Side-chain changes in a minibinder against a PRC-barrel protein

The target is a bacterial PRC-barrel domain-containing protein.

Target sequence: MYLIQDQKKETIAYIENMMILDTNHEHVIGILIGDCFFGHNKKVVGKIINQTVYLLNGEIVGKVELNQAYKNANIKKSLMVEAWDFLMNINEHTGSWIEITKKWSKTPLLSHLN

Starting binder sequence: GITLRDVGEQLLARLDAMDYNVSEAEKERMRREQKRLVRGAILAVEGVPPPVAEANIRVGNMIIDWYLSQ

The two are predicted to dock like this:
Amino acid sequence: MYLIQDQKKETIAYIENMMILDTNHEHVIGILIGDCFFGHNKKVVGKIINQTVYLLNGEIVGKVELNQAYKNANIKKSLMVEAWDFLMNINEHTGSWIEITKKWSKTPLLSHLN
Amino acid sequence: GITLRDVGEQLLARLDAMDYNVSEAEKERMRREQKRLVRGAILAVEGVPPPVAEANIRVGNMIIDWYLSQ
Repeated sequence: MYLIQDQKKETIAYIENMMILDTNHEHVIGILIGDCFFGHNKKVVGKIINQTVYLLNGEIVGKVELNQAYKNANIKKSLMVEAWDFLMNINEHTGSWIEITKKWSKTPLLSHLN
Repeated sequence: GITLRDVGEQLLARLDAMDYNVSEAEKERMRREQKRLVRGAILAVEGVPPPVAEANIRVGNMIIDWYLSQ
């Protein structure tokens, strides 16, 4: 299991089995397909490249880290159903190149997933 | 036409209706059969990009595994 940290090294989301989960592990807030991630509007929000979470404009919204405090928790059926509902409405997958930067976005990841 | 939503709803309905008071060998046969069926149904849906189809198959397989791990 992986986690996503903000610029202050605080955990803002988790990644498990292509699901991006909120910090309480209660809801799917995004979906990974390949290197692209999607939010609730079912459009590509950005990419994860070399453990860095980028918006399409190349600004950073997160860093991916391995969760050393791994929990052997059973994934709830409701999360899997949420993930599938996310996927059912995705009609496009663009592998467009982005020009990455070292600049952190002024708006947090969660704002972009809405 | 059949949509990915139709495939998902039909799978969940089947899994909810199945009898799980069976042997582990029968559960393993059910697992393989359901994974084969959902993959075939997803791949038959028109207009789905291949990466999206594979993502749907992965989540369908996870749901099947969850039901048959009870």

All structures and all changes in binding described here are predictions, not measurements.

Step 1. Do alanine in place of Gly8 and leucine in place of Ile63 give the target a stronger partner than the starting binder? Result: Yes, a much stronger predicted partner. Gly8, in the binder's first helix, only grazes the target's Trp84 and Met88, whereas alanine rests its methyl group against Trp84. In the third helix, leucine keeps isoleucine's contacts with the target's Met80 and Trp84. Both new residues favor helices, which may add to the benefit, though their effects cannot be separated. This design becomes the parent sequence, the best so far and the base for further changes.

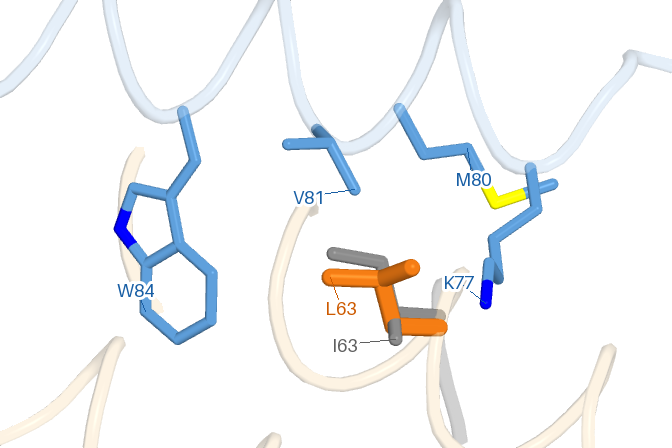
Leucine in place of Ile63 near the target's Lys77, Met80, Val81 and Trp84, with the old side chain gray, the new one orange and target residues blue. Each close-up shows one of several predicted models, with close polar atoms joined by dashes; the text follows the consensus of the predictions, so the two can differ.

Step 2. What is the verdict on asparagine in place of both Arg5 and Arg58: a help, a hindrance or neither? Result: A large hindrance to predicted binding, so the parent stays. The binder's Arg5 forms a salt bridge with the target's Asp85 and leans on Met88, while Arg58, in the third helix, meets the target's Met18. Asparagine has neither arginine's reach nor its charge, a plausible cause, but the variant cannot be placed reliably on the target.

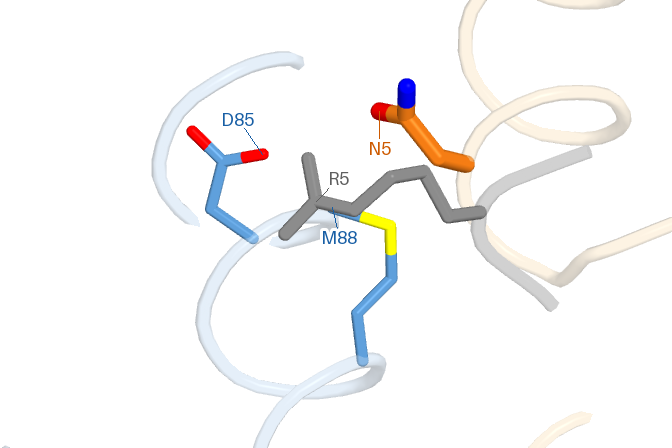
Asparagine in place of Arg5, with the target's Asp85 and Met88.

Step 3. Is the version with leucine in place of both Pro51 and Arg58 a better binder than the parent sequence? Result: No, they are predicted to be on par, and the parent is kept. Pro51, early in the third helix, lies against the target's His93, while leucine only brushes His93 and Ile33. Leu58 preserves the contact with the target's Met18, suggesting that a hydrocarbon side chain can serve there without a charge.

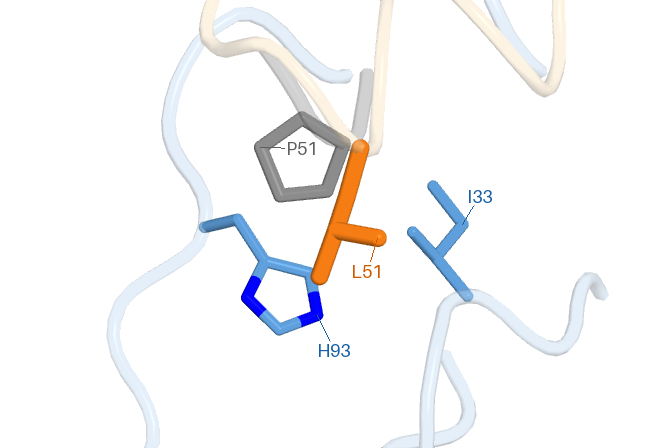
Leucine in place of Pro51, with the target's Ile33 and His93.

Step 4. Will serine in place of Ala8 and phenylalanine in place of Met62 let the binder engage the target more strongly? Result: No, far less strongly in the prediction, and neither is kept. Serine still meets the target's Trp84. Phe62, in the third helix, keeps the target's Met80 and adds Ile75, but the binder's Trp66 loses Met80. A rigid ring may crowd its neighbor, or serine's hydroxyl may suit a nonpolar spot poorly.

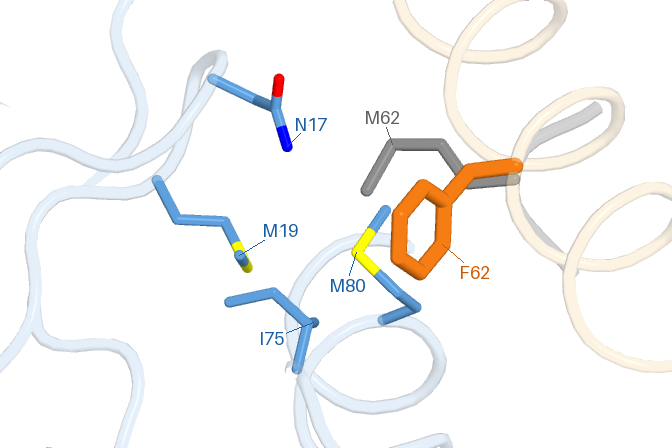
Phenylalanine in place of Met62, with the target's Asn17, Met19, Ile75 and Met80.

Step 5. Do asparagine in place of Arg5 and tryptophan in place of Gly60 make a stronger partner for the target? Result: No, a much weaker predicted one, so the parent stands. Asn5 still touches the target's Met88 but loses the Asp85 salt bridge. Trp60, in the third helix, presses on the target's Trp84, which glycine hardly reaches. Meanwhile the binder's Leu11 and Leu63 lose contact with that ring and Asn56 loses its hydrogen bond to it, so the added bulk may displace useful neighbors.

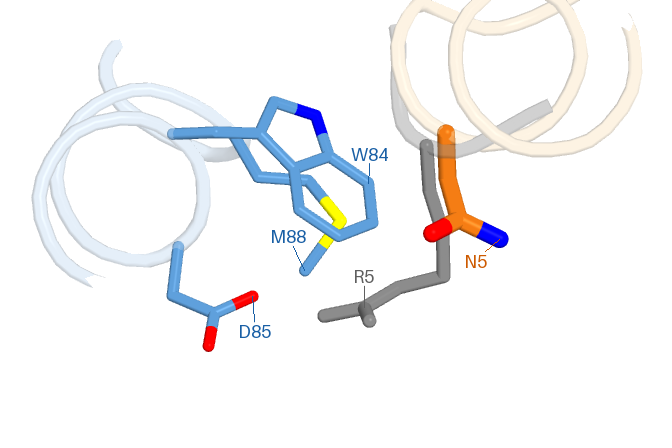
Asparagine in place of Arg5, with the target's Trp84, Asp85 and Met88.

Step 6. Are tyrosine in place of Arg5 and tryptophan in place of Val38 a help, a hindrance or neither? Result: A large hindrance, as modelled, and both are dropped. Tyrosine gives up the salt bridge to the target's Asp85 and only skims Met88. Trp38, in the second helix, reaches the target's Trp84 more fully than valine does, as does the binder's Leu12 in this variant. That extra contact apparently cannot offset the cost of losing arginine or fitting in a large ring.

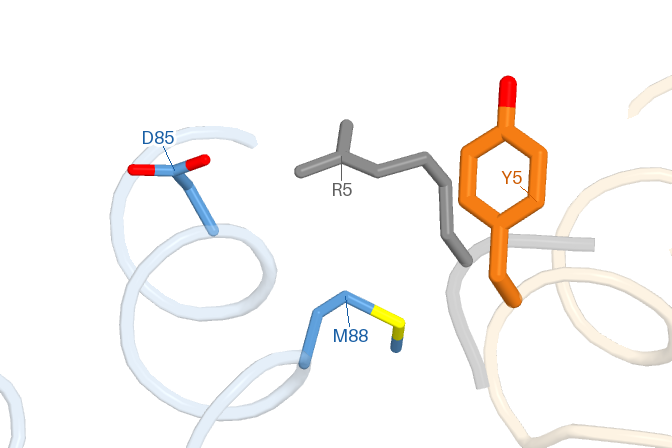
Tyrosine in place of Arg5, with the target's Asp85 and Met88.

Step 7. With glutamate in place of Arg5 and glutamine in place of Arg58, is this a better binder than the parent? Result: No, it is predicted to be far poorer and is set aside. No dependable binding arrangement emerges, but glutamate would bring a negative charge near the target's Asp85, and glutamine a polar amide near Met18. Losing Arg5 is common to four large setbacks, which suggests it matters, although it never changes alone.

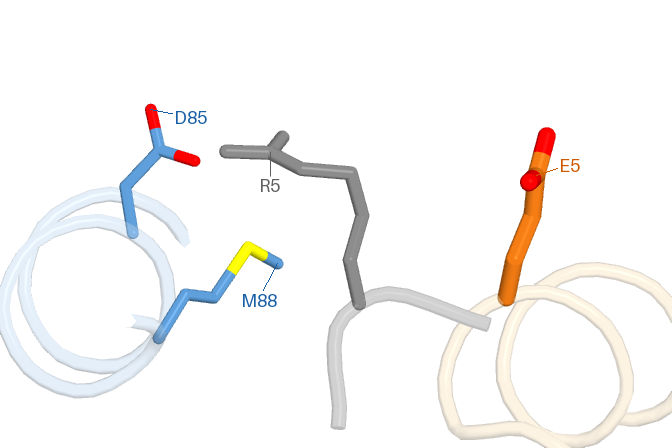
Glutamate in place of Arg5, with the variant laid onto the parent's pose beside the target's Asp85 and Met88.

Step 8. Will alanine in place of Asn56 and asparagine in place of Trp66 strengthen the binder's hold? Result: No, the predicted hold is weaker, and the parent remains. Both sit in the third helix. Ala56 loses the hydrogen bond to the target's Trp84 and only lightly meets that ring and Leu87. Asn66 keeps the target's Met80 but loses Lys77, probably for want of tryptophan's broad surface. New contacts with Trp84 from the binder's Leu4, Val7 and Ile42 do not make up the difference.

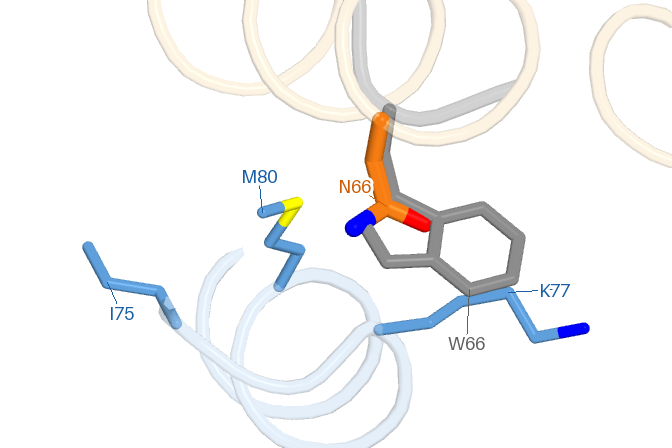
Asparagine in place of Trp66, with the target's Ile75, Lys77 and Met80.

Step 9. Does leucine in place of both Ile42 and Gly47 give the target a stronger partner? Result: No, an equivalent one by prediction, so the parent is retained. In the second helix, Leu42 sits more fully against the target's Trp84 than isoleucine does. Position 47, in a binder loop, has no consistent target contact with either residue. Closer contact with Trp84 does not automatically bring a gain.

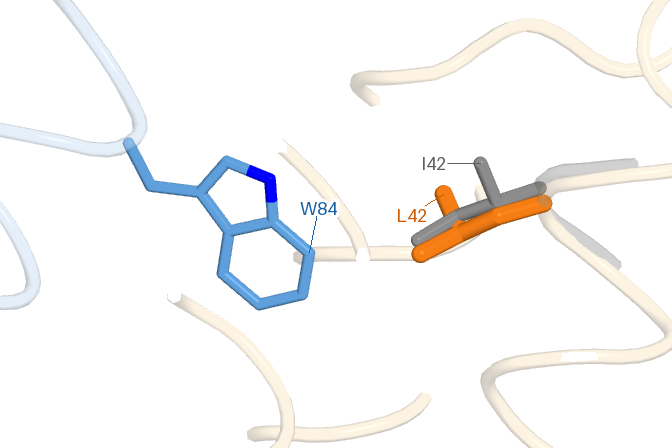
Leucine in place of Ile42, with the target's Trp84.

Step 10. How do alanine in place of Trp66 and phenylalanine in place of Tyr67 rate: help, hindrance or neither? Result: A large predicted hindrance, and neither goes forward. At the end of the third helix, alanine gives up tryptophan's contacts with the target's Lys77 and Met80, merely grazing Asn17 and Ile75. Phe67 touches Lys77 and Met80 but lacks the hydroxyl for tyrosine's hydrogen bond to Lys77. Either loss could loosen this end of the interface.

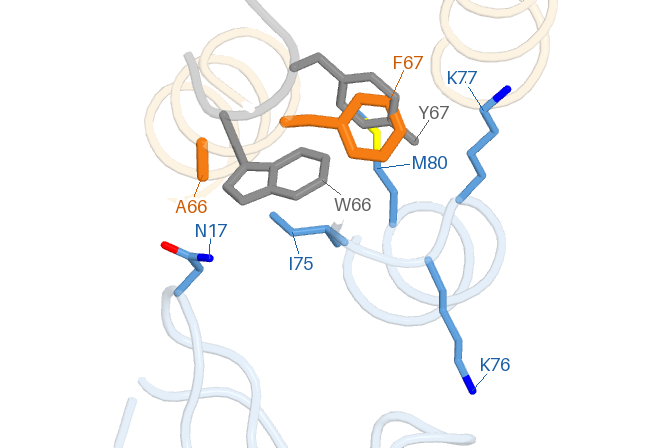
Alanine in place of Trp66 and phenylalanine in place of Tyr67, with the old binder laid onto the new pose beside the target's Asn17, Ile75, Lys76, Lys77 and Met80.

Step 11. Is the version with glutamine in place of Pro51 and leucine in place of Asn56 a better binder than the parent? Result: Yes, it is predicted to be better, and it becomes the new parent sequence. Glutamine keeps the contact with the target's His93. Leucine trades a hydrogen bond to the target's Trp84 for nonpolar contact with both Trp84 and Leu87. The binder's Leu4 gains a backbone hydrogen bond to Trp84, and Val7 and Ile42 settle against the ring as Leu11 leaves it. These shifts also occur in step 8, so leucine's fuller fit is a likelier explanation, though glutamine may contribute.

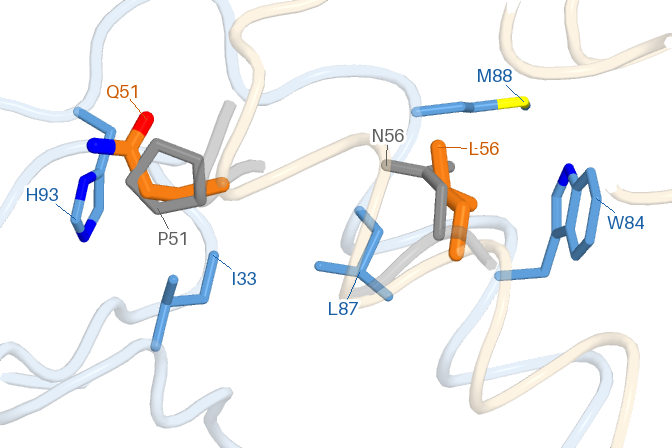
Leucine in place of Asn56 and glutamine in place of Pro51, with the target's Ile33, Trp84, Leu87, Met88 and His93.

Step 12. Will lysine in place of Leu4 and glycine in place of Met62 let the binder engage more strongly? Result: No, less strongly as computed, so the parent stays. In the first helix, Lys4 keeps leucine's contacts and adds hydrogen bonds to the target's Asn91 and the backbone of Leu87, Met88 and Ile90. Gly62 loses the target's Asn17 and most of its contact with Met80, and the binder's Val52 leaves the target's Leu87 and Ile90. Lost nonpolar contact and glycine's poor helix propensity may outweigh the new bonds.

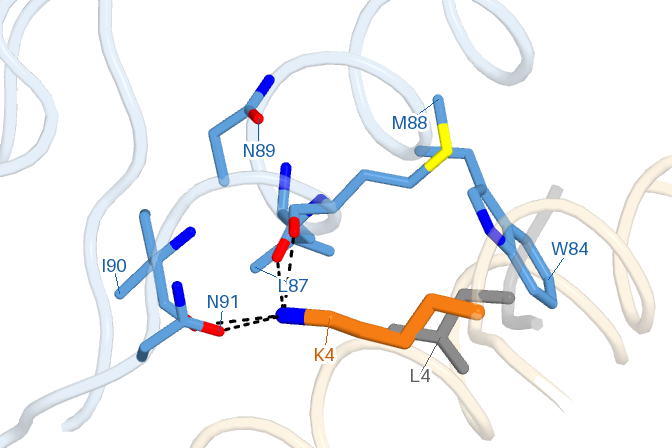
Lysine in place of Leu4, with the target's Trp84, Leu87, Met88, Asn89, Ile90 and Asn91.

Step 13. Do threonine in place of Val59 and glutamine in place of Met62 make a stronger partner? Result: No, a far weaker predicted partner, and both are discarded. Val59, midway along the third helix, nestles among the target's Met18, Met80, Ala83 and Trp84. Threonine keeps only Met18 and picks up Leu87. Gln62 makes a backbone hydrogen bond with the target's Asn17 but loses Met80. The sizes are similar, so added polarity on a greasy surface is the likely problem.

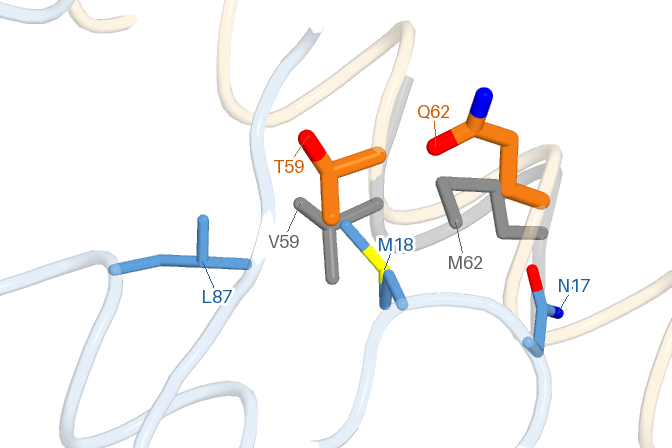
Threonine in place of Val59 and glutamine in place of Met62, with the old binder laid onto the new pose beside the target's Asn17, Met18 and Leu87.

Step 14. Are lysine in place of Val7 and phenylalanine in place of Trp66 a help, a hindrance or neither? Result: A hindrance to predicted binding, leaving the parent in place. In the first helix, Lys7 retains little of valine's contact with the target's Trp84. Phe66 still meets the target's Lys77 and Met80, though the binder's Leu63 loses Lys77. The charge near Trp84 or the smaller ring could be responsible.

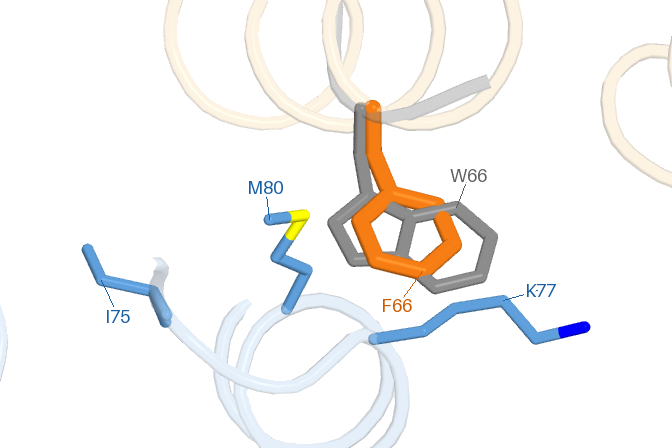
Phenylalanine in place of Trp66, with the target's Ile75, Lys77 and Met80.

Step 15. With phenylalanine in place of Ala55 and serine in place of Leu56, is this a better binder? Result: No, a far poorer one in the prediction, and it is not kept. In the parent's third helix, both residues meet the target's Leu87, and Leu56 also covers Trp84. The variant's position on the target is uncertain. Phenylalanine may be too large for alanine's space, and serine too small and polar to replace leucine.

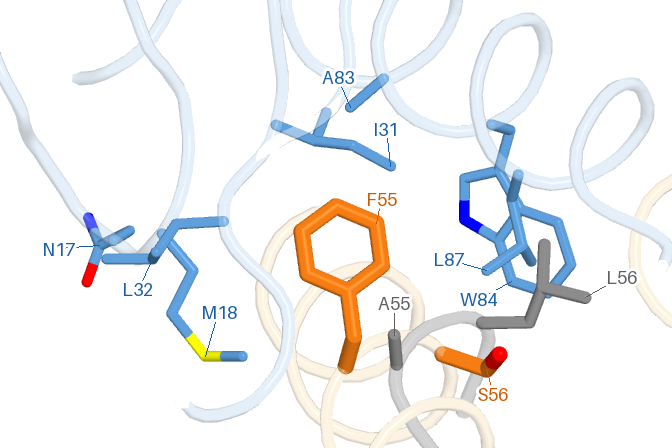
Phenylalanine in place of Ala55 and serine in place of Leu56, with the target's Asn17, Met18, Ile31, Leu32, Ala83, Trp84 and Leu87.

Step 16. Will tyrosine in place of Val52 and isoleucine in place of Gly60 tighten the binder's grip? Result: No, the predicted grip is much weaker, and the parent stands. Val52, in the third helix, fits against the target's Leu87 and Ile90, while Gly60 lies just at the edge of Trp84. The variant yields no trustworthy complex to inspect. Crowding is plausible, since both side chains grow and step 5 also fares badly with a larger residue at 60.

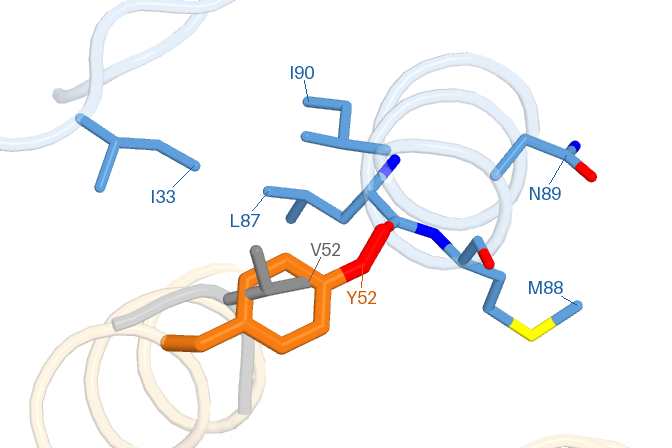
Tyrosine in place of Val52, with the target's Ile33, Leu87, Met88, Asn89 and Ile90.

The best design overall comes from step 11 and carries Ala8, Gln51, Leu56 and Leu63. It is predicted to bind far better than the starting binder, with a confidently modelled interface.

Final binder sequence: GITLRDVAEQLLARLDAMDYNVSEAEKERMRREQKRLVRGAILAVEGVPPQVAEALIRVGNMLIDWYLSQ

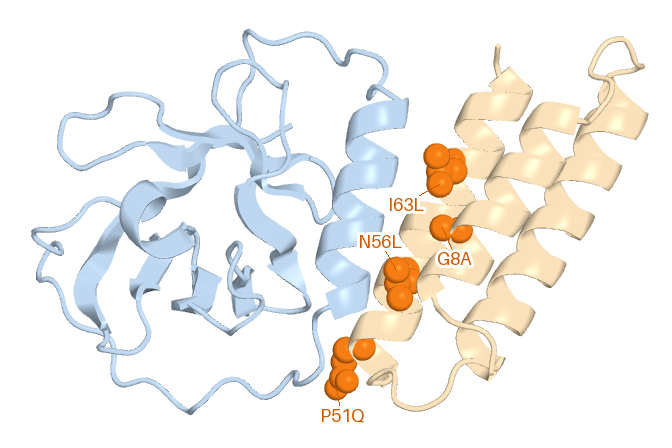
The final complex, with the target pale blue, the binder pale orange and side chains that differ from the start as orange spheres.

What does this target want from a binder? The predictions favor nonpolar cover for the target helix bearing Met80, Ala83, Trp84, Leu87 and Met88. Trp84 is the hub, surrounded by the binder's Val7, Ala8, Ile42, Leu56 and Val59, with a backbone hydrogen bond from Leu4. The binder's Val52 and Ala55 give Leu87 compact nonpolar partners. Toward the target's Lys77 and Met80, the favored set is flexible Met62, aliphatic Leu63, broad Trp66 and hydrogen-bonding Tyr67. Arginine is favored at binder position 5, although the final model shows it against the target's Met88 without the earlier salt bridge. Binder positions 42, 47, 51 and 58 appear to allow some variety.

Because the changes come in pairs, the cautions for single positions are inferences. The predictions argue against replacing the binder's Arg5 or Met62, shrinking Trp66, adding bulk at 38, 52, 55 or 60, and putting polar side chains at 7, 8, 56 or 59. They favor a close nonpolar fit over simply adding contacts or hydrogen bonds.